# Shaping a nanobody for an anti-sigma factor antagonist

How can a binder cover exposed leucines, methionines and valines without stranding the serines, aspartate and arginines among them? Burying hydrocarbon is generally favorable, but a polar group taken out of water needs a new partner. That is the problem at this largely helical site on an anti-sigma factor antagonist from unclassified Candidatus Rokubacteria.

All structures here, and all verdicts on whether binding rises, falls or holds, come from calculation rather than measurement.

Target sequence: MEIAVRRESSLIIVDMAGEIDVNAVARIRDTLGDLTKAASPQIVVNLTGATYIDSSGLGILMAARREALKGGGRLALCGMTKDVRMVLELTRLNKFFEIYDDEATARARFT

Starting nanobody: QVQLVESGGGLVQAGGSLRLSCAASGFTISDASTWWYRQAPGKEREWVAAIYADDGKTWYADSVKGRFTISRDNAKNTVYLQMNSLKPEDTAVYYCNVLDFSSGSTTPNYWGQGTQVTVSA

A model of the two together, with the target as the first chain:
């Protein structure tokens, strides 16, 4: 699992690639924890490279979303594959996240 | 307080069967997705089966398809994992995990303590 942070003006894009699962949670938590502590964090998690997600991966993304909202910001998801989207629907998380088809669409909504 | 208690683990010969239980308290199990995980000695924890909230749709890892069945008894607030045709490679501690965001918790994942399953050749 690979994670990369891109900073573009007031927008933070977090690229996640590979398996977003129970074994990746600590690294994801450390990365998103720092970002969500900023004032009014504006975060887009780009899941284009994500091949897999489980309940632990979803849980850490949900925790990060709640933390961003608490700080007056927001966290959105974009670029989900069919398999990853299906898991969000199984867990009903599709109701809680701002979800965009791709990064370009998400960027347009954040600015 | 949310609690998950796994039970039903034990020692069984290859080809045998076990039924694991995940009993929930502090929330309604049908409002959440429930996932069974396992962790073999020296291995990373892995997902094996899940049951979706409401309609009970099920999902399985390829390694257990056709052998394991996940189910839910809403009256007992319990999720089950029926494990048939067990193999030595199924030896692991089995954990249930609930993803529940309806409680308002900042940590929507809850884990049980695990139950040991040992499959002898």
């Amino acid at each position: 699992m690979e994670i990369a942070v891109r900073r573009e003006s007031s927008l933070i894009i977090v690229d996640m690639a590979g398996e977003i699962d129970v074994n990746a949670v600590a690294r994801i938590r450390d990365t998103l924890g720092d970002l969500t502590k900023a004032a009014s964090p504006q975060i887009v998690v780009n899941l284009t490279g994500a091949t897999y997600i489980d309940s632990s991966g979803l849980g850490i993304l949900m925790a990060a979303r709640r933390e961003a909202l608490k700080g007056g910001g927001r966290l959105a998801l974009c670029g989900m594959t069919k398999d990853v989207r299906m898991v969000l629907e199984l867990t009903r998380l599709n109701k809680f996240f701002e979800i965009y088809d791709d990064e370009a669409t998400a960027r347009a909504r954040f600015t | 307080q949310v609690q998950l208690v796994e039970s039903g683990g034990g020692l069984v010969q290859a080809g045998g069967s076990l039924r694991l239980s995940c009993a929930a308290s502090g929330f309604t199990i049908s409002d959440a997705s429930t996932w069974w995980y396992r962790q073999a000695p020296g291995k990373e924890r892995e997902w094996v089966a899940a049951i979706y909230a409401d309609d009970g749709k099920t999902w399985y890892a390829d390694s257990v398809k056709g052998r394991f069945t996940i189910s839910r008894d809403n009256a007992k607030n319990t999720v089950y994992l029926q494990m048939n045709s067990l193999k030595p490679e199924d030896t692991a501690v089995y954990y249930c995990n609930v993803l529940d965001f309806s409680s308002g918790s900042t940590t929507p994942n809850y884990w049980g303590q695990g139950t040991q399953v040992t499959v002898s050749a």

Residues are numbered sequentially along each chain, without an antibody numbering scheme. Every swap is in the binder, whose variable loops are CDR1, CDR2 and CDR3. Each candidate is made from the running best and compared with it, beginning with the starting nanobody.

## 1. W35->N/G104->E

W35 in CDR1 rests against target D54, S55 and V87, while G104 in CDR3 grazes target R66. What happens with a small amide and an acid in their places?

Prediction: The candidate comes out far behind, with no reliable pose. Losing the broad tryptophan ring may leave a gap, though the glutamate could also be responsible.

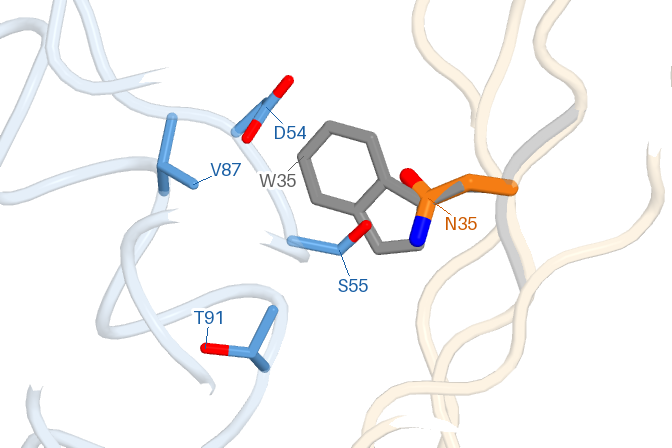
W35->N is overlaid on the earlier pose, with the old side chain gray, the new one orange, and target D54, S55 and V87 blue. Throughout, dashed lines are the polar contacts of just the one model drawn; only those that persist from model to model count as bonds in the text.

## 2. Y52->M/S103->R

Y52 in CDR2 lies against target L90 and T91, and S103 in CDR3 has no steady partner. How do methionine and arginine compare?

Prediction: The calculation favors them, and this becomes the running best. M52 keeps both contacts and R103 finds no steady partner, while binder F101 leaves target T91 and R92. Flexible methionine may fit this patch more easily than a rigid ring, but neither swap is tested alone.

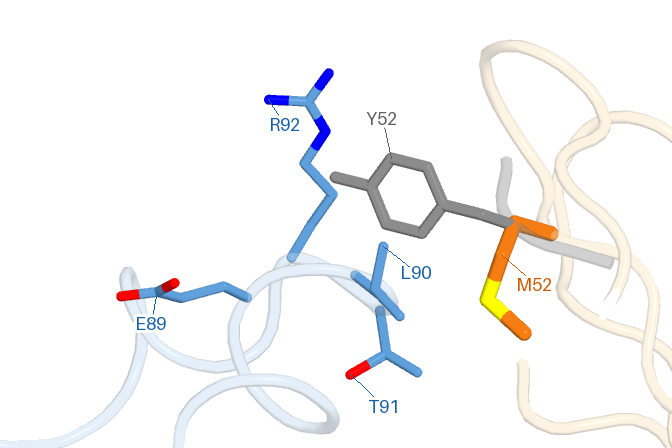
Y52->M is shown beside target L90, T91 and R92.

## 3. A53->L/F101->A/S105->F

A53 in CDR2 makes no lasting contact. In CDR3, F101 now meets target M62 and L93, and S105 has a backbone hydrogen bond to target R66. What does redistributing hydrophobic bulk do?

Prediction: This candidate comes out ahead, and all three swaps carry forward. L53 reaches target T91 and R92, A101 sits against target F96, and F105 keeps the backbone bond. The added leucine packing plausibly helps, although its share cannot be separated.

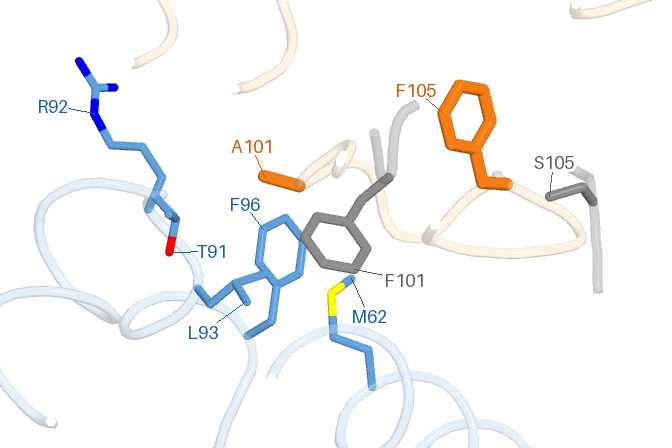
F101->A/S105->F appears with target M62, L93 and F96.

## 4. N97->T/N109->D

Two CDR3 asparagines hydrogen-bond to target S55, with N109 engaging its backbone. Can other small polar residues do the same job?

Prediction: The pair is strongly disfavored. T97 only brushes target S55, D109 has no steady contact, and binder F105 and P108 lose their contacts with target R66 and M62, respectively. Reach and donor chemistry probably matter: threonine is shorter than asparagine, and aspartate lacks its amide hydrogens.

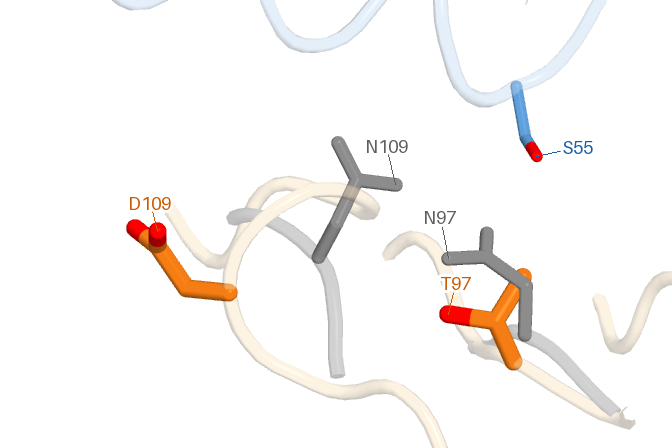
N97->T/N109->D is shown at target S55, with the old binder overlaid on the new pose.

## 5. N97->H/D100->V

N97 bonds to target S55, whereas D100, also in CDR3, has no stable contact. How do histidine and valine fare?

Prediction: They fall far behind, and the binder cannot be placed with confidence. Histidine can form hydrogen bonds, but its ring may present them at the wrong angle. The valine's effect is unknown.

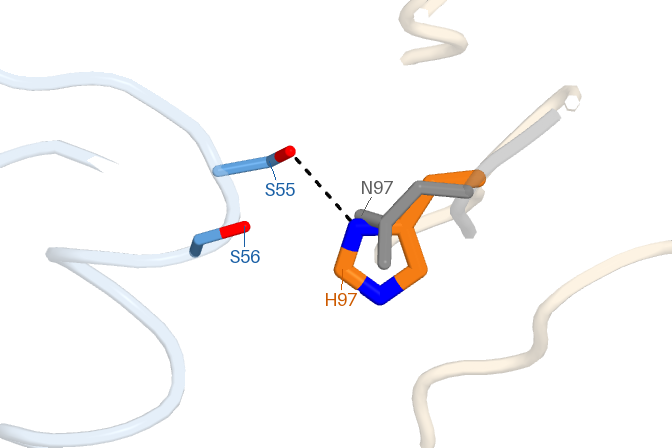
N97->H is drawn near target S55 and S56.

## 6. F105->I/T106->K

F105 and its CDR3 neighbor T106 both make backbone hydrogen bonds to target R66. Do their side chains matter?

Prediction: The calculation strongly disfavors the swaps and yields no dependable pose. Lysine may be repelled by the target arginine, or branched isoleucine may alter the backbone that holds it.

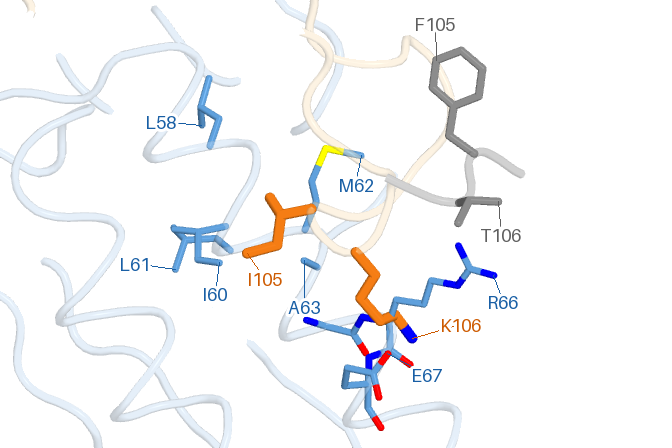
F105->I/T106->K is overlaid on the earlier pose near target M62, R65 and R66.

## 7. S33->T/R103->A

S33 in CDR1 just reaches target T91, and R103 has no regular partner. What follows from enlarging one and trimming the other?

Prediction: The candidate lands far behind, without a trustworthy pose. The sparse contacts at these positions do not explain so large a loss.

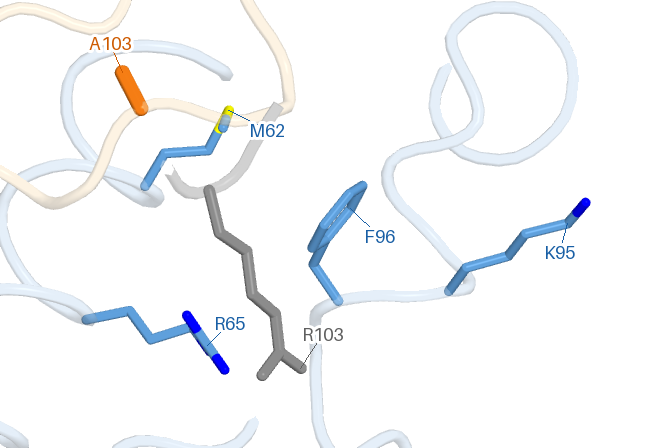
R103->A is overlaid on the earlier pose with target R65, K95 and F96.

## 8. S102->G/R103->K

In CDR3, S102 skims target F96, while R103 remains unengaged. What do glycine and a different positive side chain bring?

Prediction: They come out ahead and join the running best. G102 lightly touches target M62, L93 and F96, K103 has no steady contact, and binder D100 now rests on target M62. Glycine's backbone freedom may let the loop settle closer, though lysine could contribute.

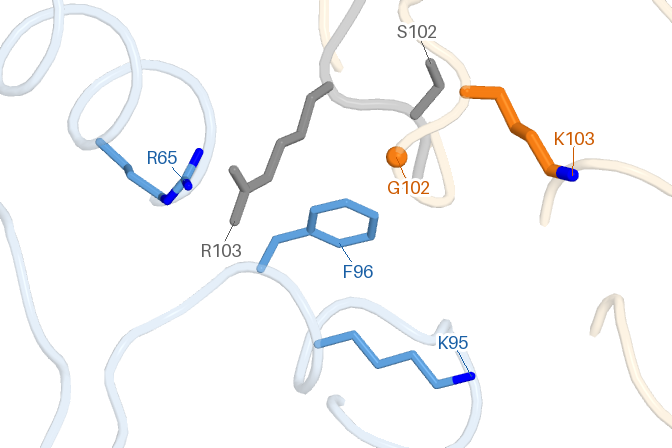
S102->G/R103->K appears beside target R65, K95 and F96.

## 9. G102->A/P108->T

G102 brushes target M62, L93 and F96, and P108, further along CDR3, lies on target G59, M62 and A63. Are the loop's glycine and proline replaceable?

Prediction: This pair is heavily disfavored. Neither new residue holds a contact, binder D100 leaves target M62, and binder T106 loses its bond to target R66. The loop may need flexibility at one point and rigidity at the other to follow the helix.

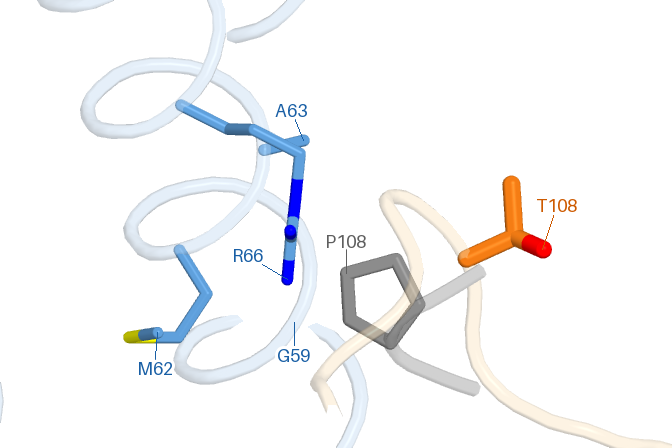
P108->T is shown with target G59, M62 and A63.

## 10. G102->L/T106->G

G102 lies at the edge of target M62, L93 and F96, and T106 has its backbone bond to target R66. What if the first gains a side chain and the second loses one?

Prediction: The candidate comes out behind. L102 finds no lasting contact, G106 only grazes target R66, and binder D100 and P108 lose target M62 and A63, respectively. As with alanine, a side chain at 102 may change the loop's shape instead of adding packing.

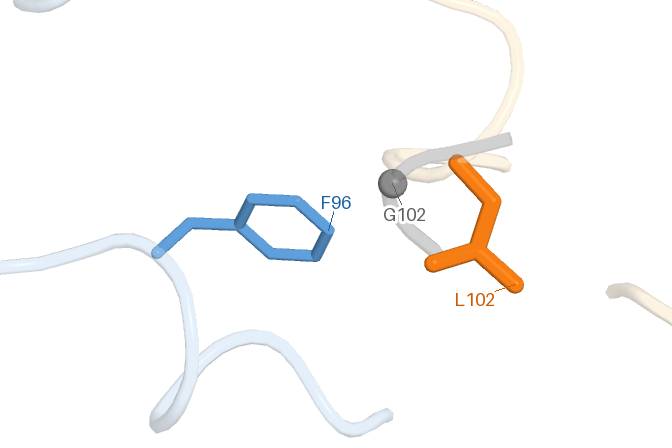
G102->L is drawn with target F96.

## 11. W35->F/T107->V/N109->H

W35 covers target D54, S55 and V87, T107 in CDR3 grazes target R66, and N109 bonds to the backbone of target S55. Will loosely related side chains serve?

Prediction: The calculation puts them far behind and settles on no reliable pose. Phenylalanine may cover too little, or histidine may miss the backbone bond. Valine's part is unresolved.

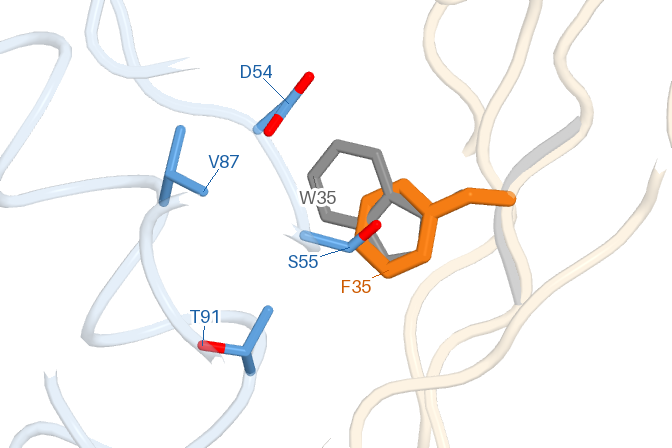
W35->F is overlaid on the earlier pose by target D54, S55 and V87.

## 12. L99->T/F105->S

L99 in CDR3 nestles among target S55, L58, T91 and L93, while F105 has a backbone bond to target R66. How do smaller hydroxyl-bearing residues perform?

Prediction: They are strongly disfavored, leaving the pose uncertain. Serine at 105 makes the same bond in the starting nanobody, so suspicion falls mainly on losing leucine from a largely hydrophobic patch.

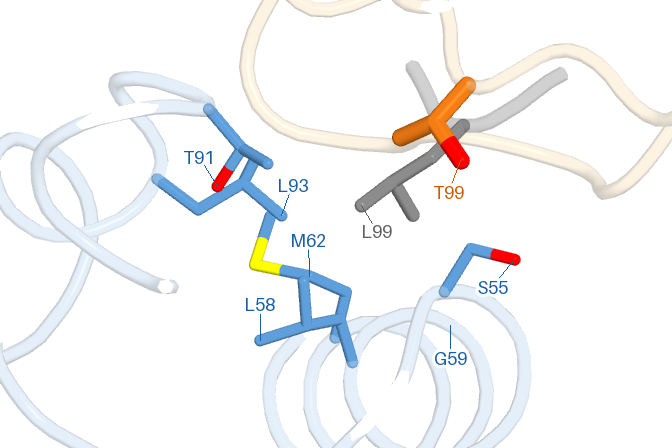
L99->T appears among target S55, L58, T91 and L93.

## 13. W59->F/N97->D/T106->V

W59 in CDR2 leans on target M86 and L90, N97 bonds to target S55, and T106 to target R66. What comes of a smaller ring and two swaps that preserve shape?

Prediction: The candidate trails by a wide margin, and its pose shifts. F59 and V106 have no steady contacts. D97 still hydrogen-bonds to target S55 but puts a negative charge near target D54, so repulsion probably adds to the cost of the lost contacts.

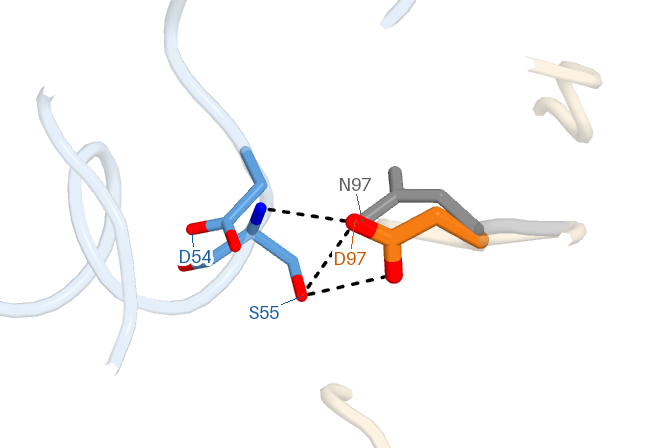
N97->D is shown by target D54 and S55, with the old binder overlaid on the new pose.

## 14. L53->A/K57->F/N109->Q

In CDR2, L53 meets target T91 and R92, and K57 skims target L90. N109 holds the backbone of target S55. How does the interface respond to alanine, phenylalanine and a longer amide?

Prediction: The set is strongly disfavored, and no convincing pose emerges. Alanine presumably gives up leucine's packing, and glutamine may overshoot its partner. Phenylalanine cannot be judged separately.

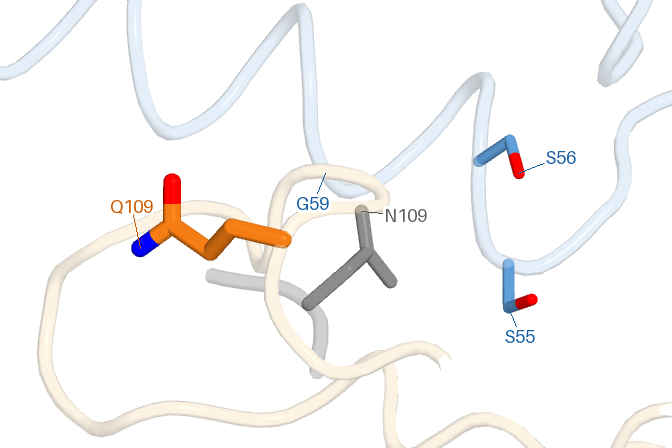
N109->Q is overlaid on the earlier pose near target S55, S56 and G59.

## 15. T107->W/N109->Q

T107 has only a glancing contact with target R66, and N109 bonds to the backbone of target S55. What does glutamine do alongside a large aromatic ring?

Prediction: This candidate finishes far behind. W107 finds no steady partner, while Q109 brushes target S55, S56, G59 and I60 without making the hydrogen bond. One extra methylene seems enough to misplace the amide.

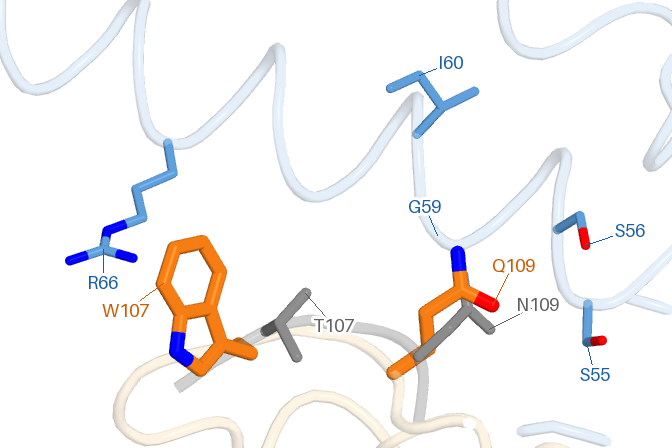
T107->W/N109->Q is drawn with target S55, G59 and R66.

## 16. K57->R/L99->R/D100->E

K57 grazes target L90, L99 contacts target S55, L58, T91 and L93, and D100 rests on target M62. Do longer, charged side chains suit these positions?

Prediction: The calculation heavily disfavors them and cannot place the binder reliably. The swaps at 57 and 100 preserve charge, so the likeliest cause is R99 bringing a bulky cation between target leucines.

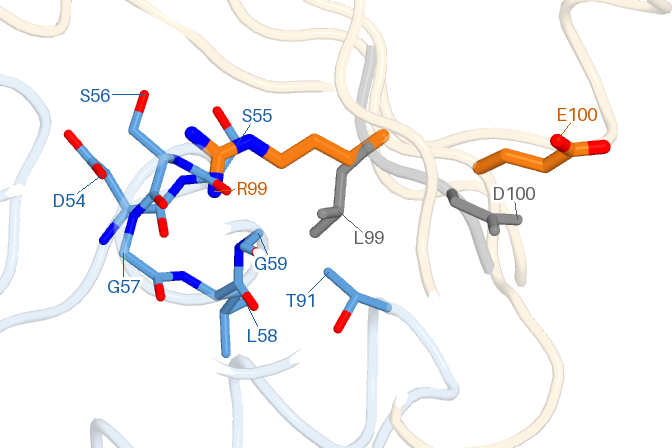
L99->R/D100->E is overlaid on the earlier pose by target S55, L58 and T91.

## 17. N97->T/T107->R

N97 hydrogen-bonds to target S55, and T107 lightly touches target R66. How does threonine at 97 fare when paired with arginine?

Prediction: It comes out far behind again, this time with no dependable pose. The shared swap points to a lost bond with target S55, although R107 could also repel target R66.

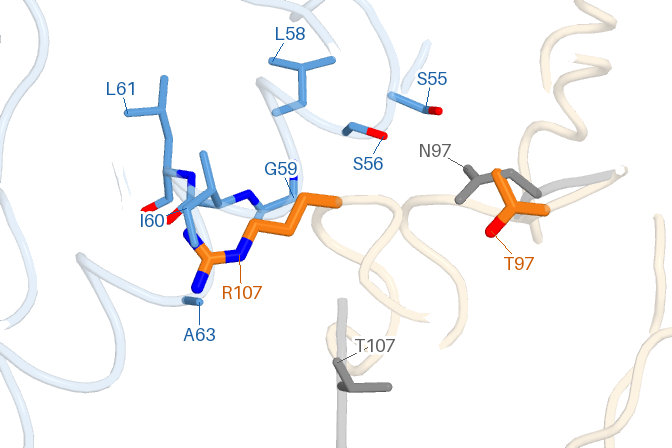
N97->T/T107->R is overlaid on the earlier pose near target S55, G59 and A63.

## 18. S33->G/M52->Y/P108->A

S33 skims target T91, M52 lies on target L90 and T91, and P108 covers target G59, M62 and A63. What if tyrosine returns while the other two shrink?

Prediction: The combination is strongly disfavored, and its pose is unresolved. Tyrosine is compatible with the starting pose, so removing proline or serine is the more plausible source of the disruption.

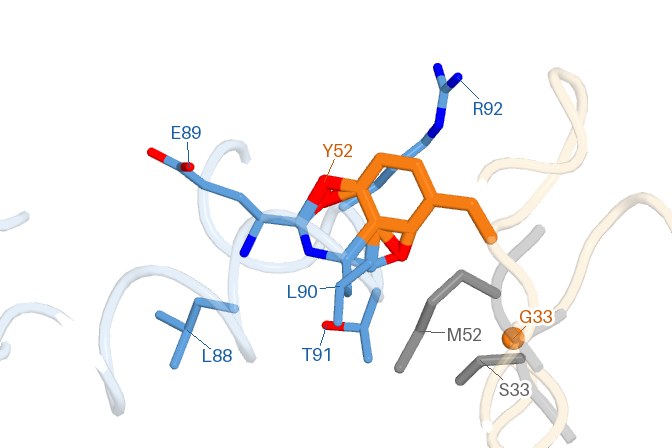
S33->G/M52->Y appears with target L90, T91 and R92.

## 19. D54->Q/L99->S

The binder's own D54, in CDR2, forms a salt bridge with target R92, and L99 sits among target S55, L58, T91 and L93. Can neutral polar residues stand in?

Prediction: They fall far behind, with no credible placement. Glutamine cannot supply the negative charge and serine offers little hydrophobic surface, so either loss could account for the result.

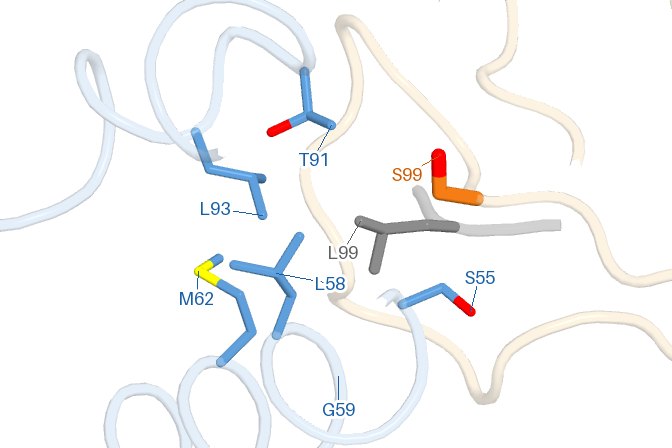
L99->S is shown among target S55, L58, T91 and L93.

## What this target wants

The overall best is candidate 8, which comes out far ahead of the starting nanobody in the prediction. It carries Y52->M/A53->L/F101->A/S102->G/S103->K/S105->F, and its interface is modelled with confidence.

Final sequence: QVQLVESGGGLVQAGGSLRLSCAASGFTISDASTWWYRQAPGKEREWVAAIMLDDGKTWYADSVKGRFTISRDNAKNTVYLQMNSLKPEDTAVYYCNVLDAGKGFTTPNYWGQGTQVTVSA

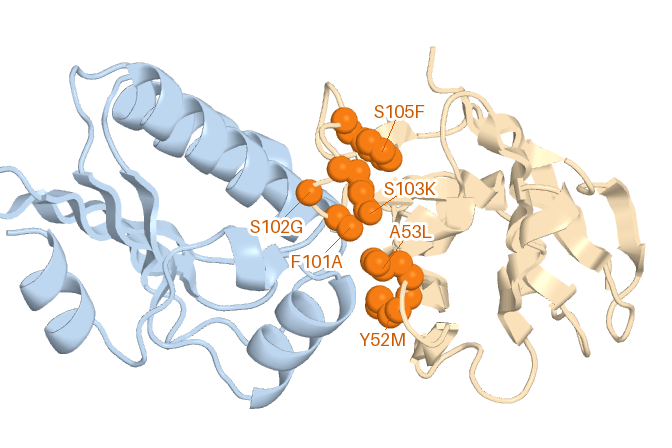
The final complex has the target in pale blue and the binder in pale orange, with side chains that differ from the start as orange spheres.

Because the swaps come in groups, preferences at single positions are inferences. Around target S55, the predictions favor neutral amides of exactly the right reach, binder N97 and N109, together with the broad ring of W35. Binder Y37 adds hydrogen bonds to target D54 and S55, while binder E44, R45 and W111 cover target V22 and N23. These four framework residues are never varied.

For the hydrophobic surface, the predictions favor binder L99 against target L58 and L93, binder W59 over target M86 and L90, and nonpolar binder M52 and L53 along target L90 to R92. Next to them, the binder's acidic D54 pairs with target R92.

In CDR3, shape appears to count for more than bulk. The favored loop has a flexible G102, backbone bonds from positions 105 and 106 to target R66, and P108 seated on the target helix at G59, M62 and A63.

The calculation disfavors candidates that put polar or charged residues at binder position 99, shrink either tryptophan at 35 or 59, or replace N97, N109, G102 or P108. It also disfavors those that bring an acid near target D54 or a base near target R66.